# An antibody Fv against Enterococcus plantarum single-stranded DNA-binding protein

The starting design was an antibody Fv modelled against the single-stranded DNA-binding protein of Enterococcus plantarum. All structures here were predicted, and every judgement of binding was computed from their interfaces rather than measured.

Target sequence: MERGSLMNADNLVVLNGRLTKEVDLRYSQNGNAVAKFTVAVSRSRKEQDGSRKADFHNCIAFLKTAEIIADHFIKGSMIGIVGELQDNNYEKDGVKHYNKQIVVDTFGFRESRASSDN

Starting design: VH: QVQLVQSGGEVKKPGASVKVSCKASGYTSTYYSISWVRQAPGQGLEWMGWIQMNSGAANYEQKFQGRVTMTTDTSTGTAYMELRSLTSDDTAVYYCARRDLPNPYTDTISALDVWGQGTTVTVSS VL: DIQLTQSPDSLAVSLGERATINCKSSQSLFRSYQNKYRLAWYQQKPGQPPKLLIYWASDRFSGVPDRFSGSGSGTDFTLTISSLQAEDVAVYYCQQSHRRPWTFGGGTKVDIK

A model of the two together, with the target as the first chain:
Amino acid sequence: MERGSLMNADNLVVLNGRLTKEVDLRYSQNGNAVAKFTVAVSRSRKEQDGSRKADFHNCIAFLKTAEIIADHFIKGSMIGIVGELQDNNYEKDGVKHYNKQIVVDTFGFRESRASSDN
Amino acid sequence: QVQLVQSGGEVKKPGASVKVSCKASGYTSTYYSISWVRQAPGQGLEWMGWIQMNSGAANYEQKFQGRVTMTTDTSTGTAYMELRSLTSDDTAVYYCARRDLPNPYTDTISALDVWGQGTTVTVSS
Amino acid sequence: DIQLTQSPDSLAVSLGERATINCKSSQSLFRSYQNKYRLAWYQQKPGQPPKLLIYWASDRFSGVPDRFSGSGSGTDFTLTISSLQAEDVAVYYCQQSHRRPWTFGGGTKVDIK
Repeated sequence: MERGSLMNADNLVVLNGRLTKEVDLRYSQNGNAVAKFTVAVSRSRKEQDGSRKADFHNCIAFLKTAEIIADHFIKGSMIGIVGELQDNNYEKDGVKHYNKQIVVDTFGFRESRASSDN
Repeated sequence: QVQLVQSGGEVKKPGASVKVSCKASGYTSTYYSISWVRQAPGQGLEWMGWIQMNSGAANYEQKFQGRVTMTTDTSTGTAYMELRSLTSDDTAVYYCARRDLPNPYTDTISALDVWGQGTTVTVSS
Repeated sequence: DIQLTQSPDSLAVSLGERATINCKSSQSLFRSYQNKYRLAWYQQKPGQPPKLLIYWASDRFSGVPDRFSGSGSGTDFTLTISSLQAEDVAVYYCQQSHRRPWTFGGGTKVDIK
């Protein structure tokens, strides 16, 4: 995908949120690193009780990105993600599952601190 | 050059709590983690857990889950480890140690390169 | 969790002779991105905090004398002191940073024979 064209802009996801659990780092049969994790992102709109709902986004990273994310992010860490939405379809016990995941292109560290409590 | 300076040694009775501080000094940012490692007399190094300074996220070893709380004060660059319900088995030297958090474009050494001087905690009945 | 087993528990080596310390991991410590093994070695002298010697299994940390070297691959790693000096009397620990929780070996005490 090339940046600077309408085609490059057609599938872009930007997330800023928190990891909900430990990063699942595994190596494929070819020795390639794969990291799976979930990012919780609060919605901007408040509910009637003053709380904010969160959306949970399944993310997958490969190779260098997978290992770096697994090294430096834990449950509760803030993370910024740039990537693209892809199908995550699979078959288990004869049942087909039609899911989505975000394939990470790049990521960033985010500060959570006193500002996030305000 | 980063230094880690820990609070002084303490003598505690069983059932009490202890809170050890670990202050980073020198040039730095909040993009690092502080690990807590203890060592009972004559024993090896025992990992307790760690906390990310930039996020406040903490991870505890199973043995200490429920008894330990790790916190940060990013305005002072200080990490804290509180261990509750002390027993004589908790008599040890408690160390803090640091690893920098890299940006996505640099490699880390992935090791504990800076260690505090240690804080001796004695639990006696 | 990744278990690290050090051997021997202790050894005595004559001044100027080679000391060899082993660390075995319950699983591979390889990181394909770095093409390195996530194993570190620490030296701890009595009454002092640990001091980093080796990272990535074989890379010497800044200020560490050339007589200290690390080697190994997969699950089997070695710290070698090529010519033991009096100041090298210490306990040596390996530590993995491949998977959380990070873990230490049990330590190897090195004394002068």

Numbering runs sequentially along each chain, without an antibody scheme. Binder residues carry VH or VL, and all others belong to the target.

The Fv straddled the target helix running from K64 to H72. VL R31 and VL R38 formed salt bridges with D71, while VL R100 paired with E22 and hydrogen-bonded to the backbone at the helix's end. CDR-H3 lay over H72 and F107, and CDR-H2 covered I74 and S77 and reached S112 in the tail. Each mutant was built on, and compared with, the best design so far, called the template.

## CDR-H3 and CDR-L1 along the helix

The first mutation, VH P102A, shortened a proline that rested on target H72. Where it was made, predicted affinity was about preserved. The alanine had no stable contact, and VH N54 lost its backbone pairing with S112, but VH Y105 gained packing and a hydrogen bond at F107. The proline seemed dispensable, and the template stayed.

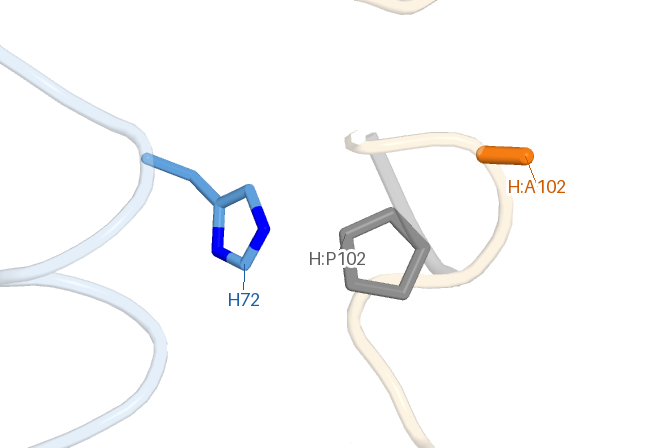
VH P102A beside target H72, with the old side chain gray, the new one orange and target residues blue. The close-ups each come from a single predicted structure, whose polar contacts are dashed; some don't hold up in repeat predictions, and the text doesn't count them.

VL Y33R replaced a tyrosine that packed against K64 and hydrogen-bonded to E67 through its backbone. The mutant's predicted affinity came out behind the template's. No reliable pose emerged, though a positive charge beside K64 would plausibly be unwelcome.

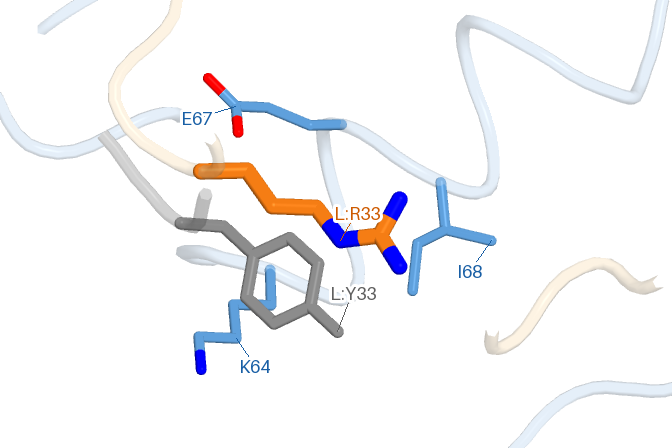
VL Y33R with target K64, E67 and I68.

VH P102I + VL Y33N changed both the proline on H72 and the tyrosine on K64. The model suggested that the pair left affinity lower than before, and it could not place the complex with confidence. Since VH 102 had tolerated alanine, losing the tyrosine's broad surface was the likelier cause, but neither mutation was tested alone.

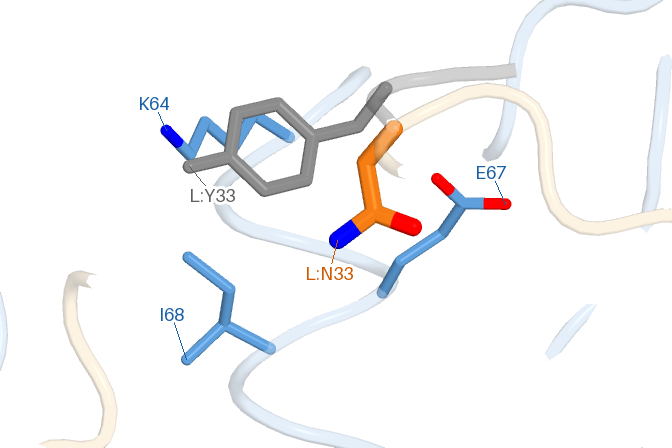
VL Y33N with target K64, E67 and I68.

## CDR-H2 at the target's tail

VH N54M altered a residue whose backbone hydrogen-bonded to S112. Predicted binding held roughly steady, and the template was unchanged. Methionine packed against E111 in place of those bonds, and VL R100 lost its packing on I74. The tail apparently accepted either kind of contact.

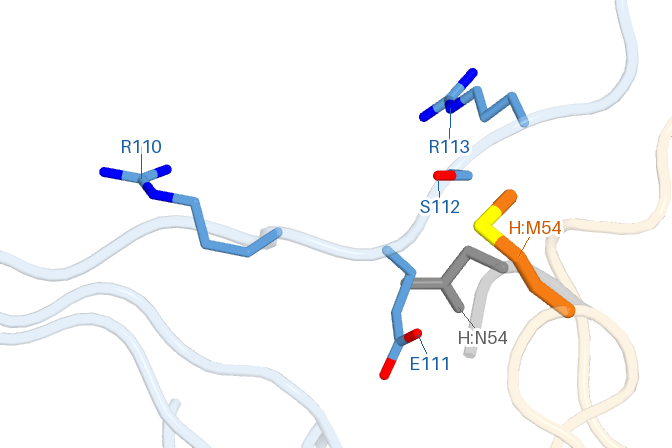
VH N54M with target R110, E111, S112 and R113.

## The CDR-L1 loop, with CDR-H1

VL S32R replaced a serine that hydrogen-bonded to E67 through both side chain and backbone. In terms of predicted binding, it was an improvement, and it became the template. The arginine bonded to target N32 instead, suggesting that a long polar side chain could reach usefully past the helix to the neighbouring turn.

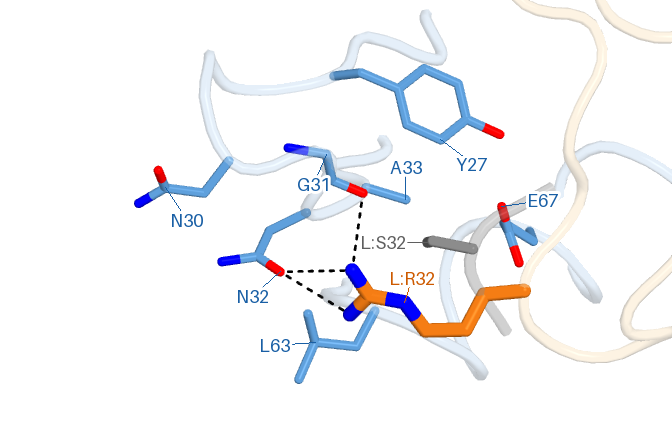
VL S32R with target Y27, N30, G31, N32, A33, L63 and E67.

In VH Y31F + VL Y33I, the VH tyrosine had no persistent contact in this template, while the VL tyrosine lay against K64 and E67. By prediction, this mutant might well bind about as tightly as the template, and it was not kept. VH F31 packed against F109 and R110, and VL I33 against A33, L63 and K64. Nonpolar packing may have stood in for the VL tyrosine, although a gain at one site could have hidden a loss at the other.

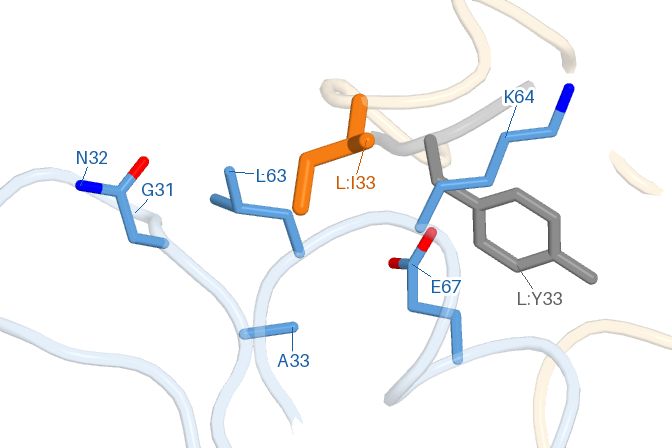
VL Y33I with target G31, N32, A33, L63, K64 and E67, the old binder laid onto the new pose.

VL R32L exchanged the arginine bonded to target N32 for a hydrophobic residue. With this mutation, predicted affinity slipped. Leucine only grazed G31 and E67, probably because its side chain offered these polar surroundings no hydrogen bonds.

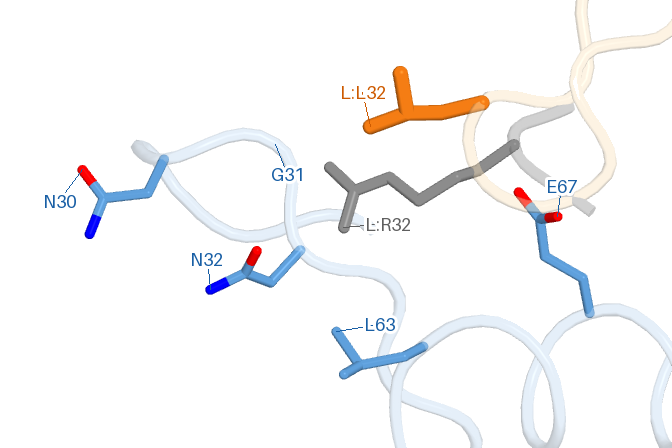
VL R32L with target N30, G31, N32, L63 and E67.

VL R32T put a short polar residue in place of the same arginine. Its computed affinity fell short of the template's. Threonine bonded to the backbone of G31 and used its own backbone to bond to E67. Hydrogen bonding alone thus seemed insufficient, pointing to arginine's length or charge.

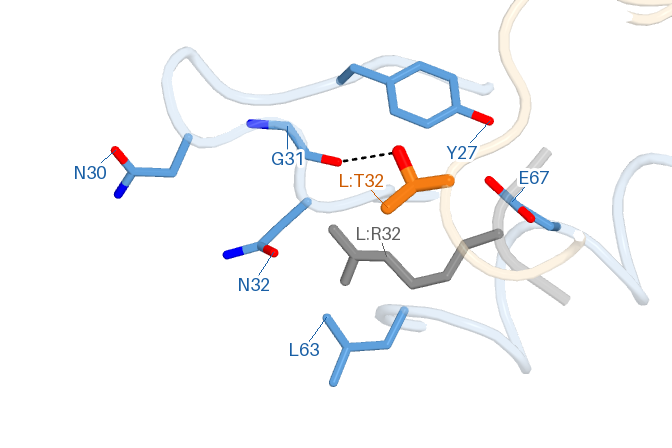
VL R32T with target Y27, N30, G31, N32, L63 and E67.

## CDR-H2 near S77

VH Q52E put a negative charge on a residue that packed against I74 and hydrogen-bonded to S77. The model suggested higher affinity than before, and the mutation was carried forward. Glutamate kept the S77 bond, and a carboxylate may accept it more strongly than an amide. Elsewhere, VH S55 gained contacts with R18 and S77, and VH R99 bonded to H72. Those same gains had appeared in the neutral VH Y31F + VL Y33I mutant, so they did not settle the cause.

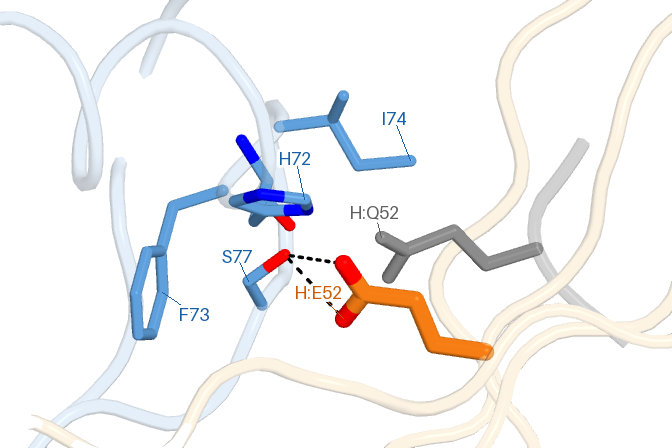
VH Q52E with target H72, F73, I74 and S77.

## Around K64 and the edge of CDR-L1

VL Q34R changed a glutamine that only brushed K64. Predicted binding deteriorated sharply against the template. The arginine found no lasting partner, VL R32 lost a bond to G31, and VL Y33 lost its contacts with A33 and L63. Another positive charge near K64 may have displaced the loop.

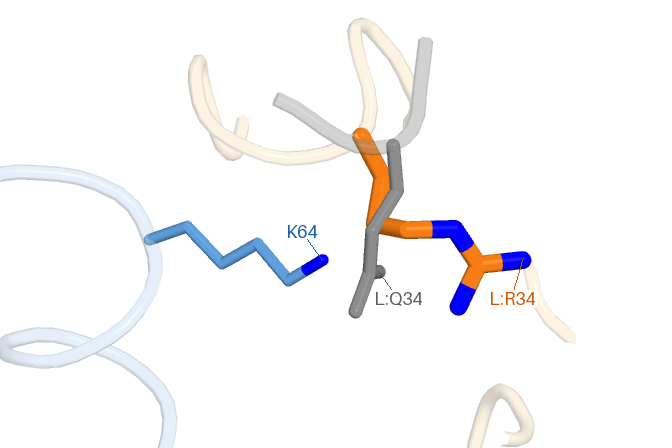
VL Q34R with target K64.

VH D107N neutralised an aspartate that formed a salt bridge with K64. For predicted binding, this was a large step backward, with no dependable pose. Because the two side chains are so similar in shape, the lost charge was the natural suspect.

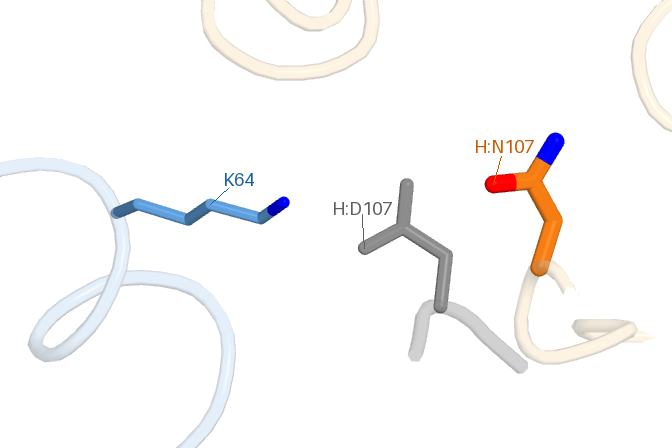
VH D107N with target K64, the mutant laid onto the earlier design's pose.

VL F30K replaced a phenylalanine with no regular target contact. Taken alone, it was predicted to bind far less tightly than the template, and its pose was uncertain. Contacts did not explain this, but the ring may have supported the shape of CDR-L1.

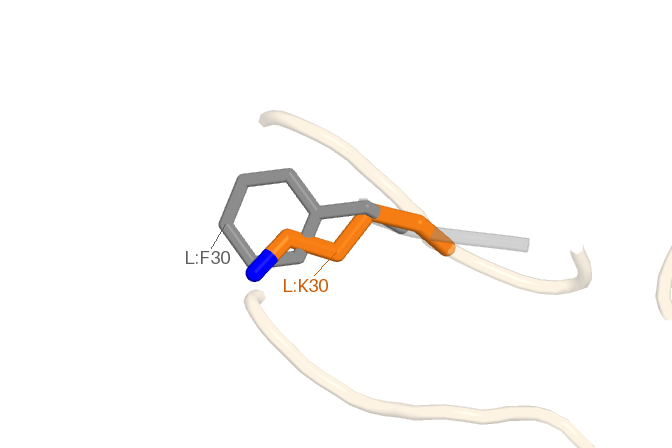
VL F30K, with no target residue close enough to be drawn.

## The VH loops near F107 and E111, with CDR-L1

VH T30N + P102T + P104I changed a threonine that barely reached E111, a proline now packed against I68, H72 and F109, and another on F107. Where all three were made, predicted affinity climbed, giving a new template. VH N30 packed against E111 and hydrogen-bonded to it. VH T102 made no stable contact, while VH I104 covered I68, H72, F107 and F109.

A branched hydrophobic side chain would suit that largely aromatic patch, but the credit could not be divided among the mutations. The salt bridge from VH D107 to K64 also disappeared, so the earlier aspartate result may have reflected loop shape or overall charge more than that one bond.

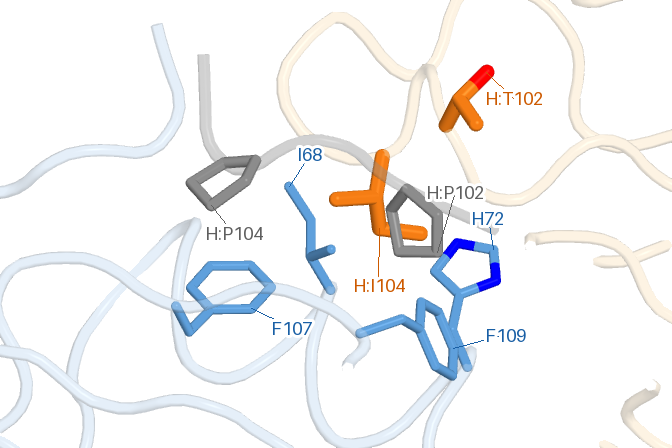
VH P104I + P102T with target I68, H72, F107 and F109, the old binder laid onto the new pose.

VL R32T was tried again on this template, where the arginine bonded to the backbone of G31. Its predicted affinity came out far behind, and no trustworthy pose was found. The VH changes had apparently not relieved the dependence on arginine.

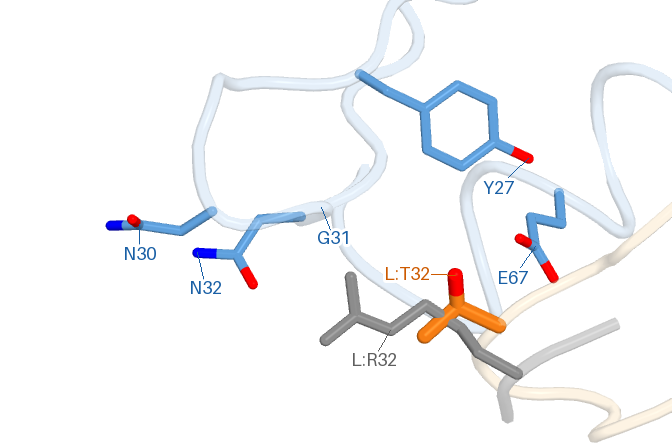
VL R32T with target Y27, N30, G31, N32 and E67.

VH N59F + Y105E replaced an asparagine in slight contact with E22 and I74, and a tyrosine packed against E2 and F107. The model put affinity higher than before, and both mutations joined the template. VH F59 packed on I74, a natural match of nonpolar surfaces. VH E105 lay against T106 and F107 and bonded to the F107 backbone, as a carboxylate can at an exposed strand edge. VL R100 also gained contacts with D71 and I74. Either mutation, or both, could have driven the gain.

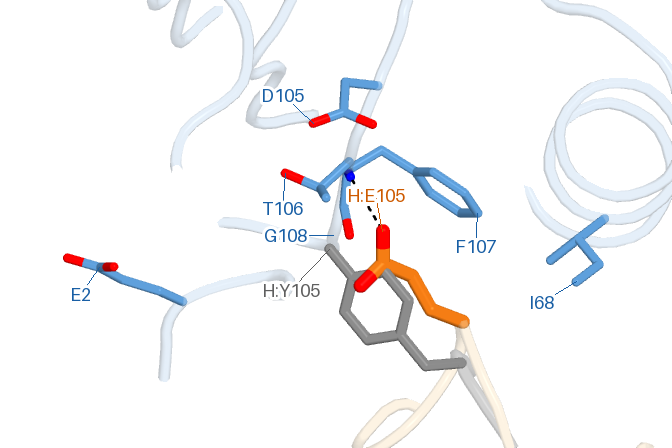
VH Y105E with target E2, I68, D105, T106, F107 and G108.

## CDR-H2 and CDR-L1 on either side of the helix

VH E52I + VH N54H + VL Y33M changed three well-connected residues. The glutamate bonded to S77 and packed against I74 and F109, and the asparagine bonded to the backbone of R110 and S112. The tyrosine bonded to G31, N32 and E67 and lay across A33, L63 and K64. Predicted binding worsened greatly, leaving no convincing pose. Isoleucine and methionine could not have supplied the old side-chain hydrogen bonds, but no single mutation could be blamed.

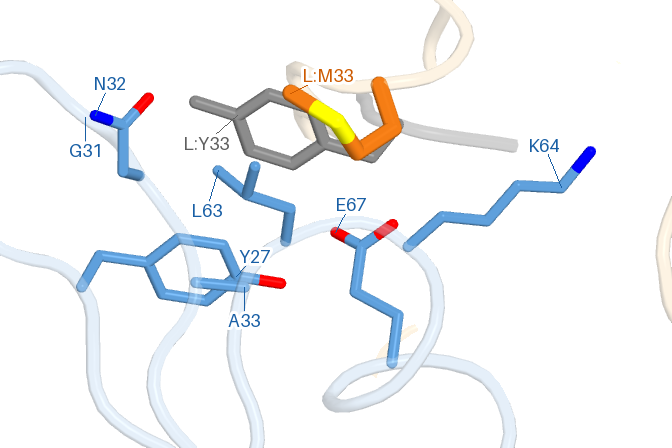
VL Y33M with target Y27, G31, N32, A33, L63, K64 and E67.

VL R32S restored the original serine in place of an arginine that packed against G31 and bonded to G31 and E67. In predicted binding, it was a step back from the template. Serine bonded only to E67, and VL Y33 left A33 and L63 for I68 and D71. The arginine seemed to help hold its neighbour in place.

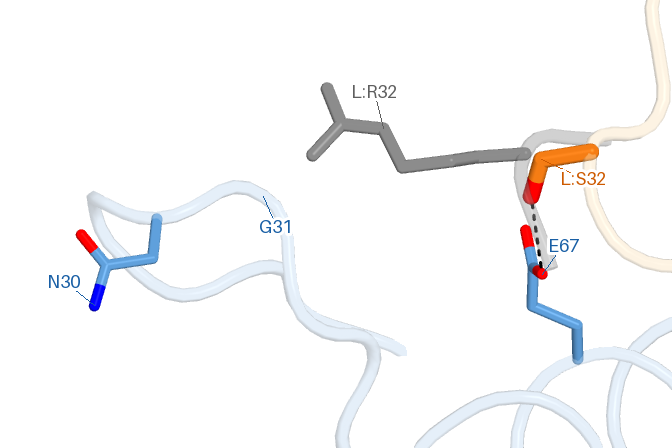
VL R32S with target N30, G31 and E67.

## The final complex

The best design carried VH T30N + Q52E + N59F + P102T + P104I + Y105E and VL S32R. It was predicted to bind far better than the start, with a confidently modelled interface.

Final design: VH: QVQLVQSGGEVKKPGASVKVSCKASGYTSNYYSISWVRQAPGQGLEWMGWIEMNSGAAFYEQKFQGRVTMTTDTSTGTAYMELRSLTSDDTAVYYCARRDLTNIETDTISALDVWGQGTTVTVSS VL: DIQLTQSPDSLAVSLGERATINCKSSQSLFRRYQNKYRLAWYQQKPGQPPKLLIYWASDRFSGVPDRFSGSGSGTDFTLTISSLQAEDVAVYYCQQSHRRPWTFGGGTKVDIK

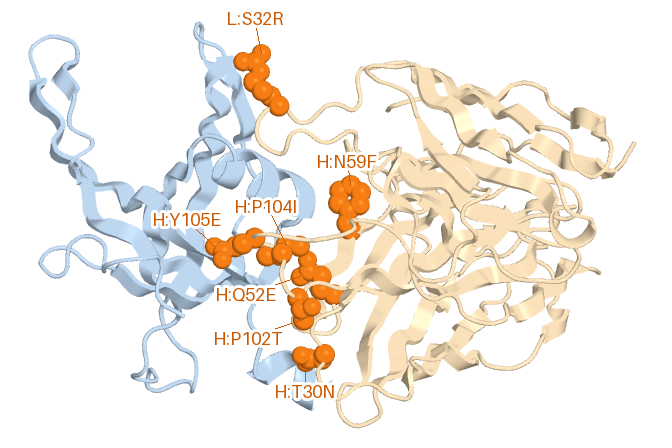
The whole final complex, with the target pale blue, the binder pale orange and side chains that differ from the start as orange spheres.

## What the target wanted

The predictions favored a basic VL face toward the target's acidic residues, with VL R31 and VL R38 on D71 and VL R100 on E22. At VL 32, arginine reaching the G31–N32 turn outperformed serine, threonine and leucine. VL 33 suited tyrosine across A33, L63 and K64, with isoleucine possibly tolerated.

On the VH side, they favored glutamate at VH 52, bonded to S77. The best design also had aromatic VH W50 and VH F59 on I74, hydrophobic VH I104 on H72, F107 and F109, and polar VH N30 and VH E105 at E111 and the F107 backbone. The mutations among these were supported only in combination. VH 54 and VH 102 appeared more forgiving.

The predictions argued against arginine at VL 33 or VL 34 near K64, neutralising VH D107, and lysine at VL 30, even though the phenylalanine there made no steady contact with the target.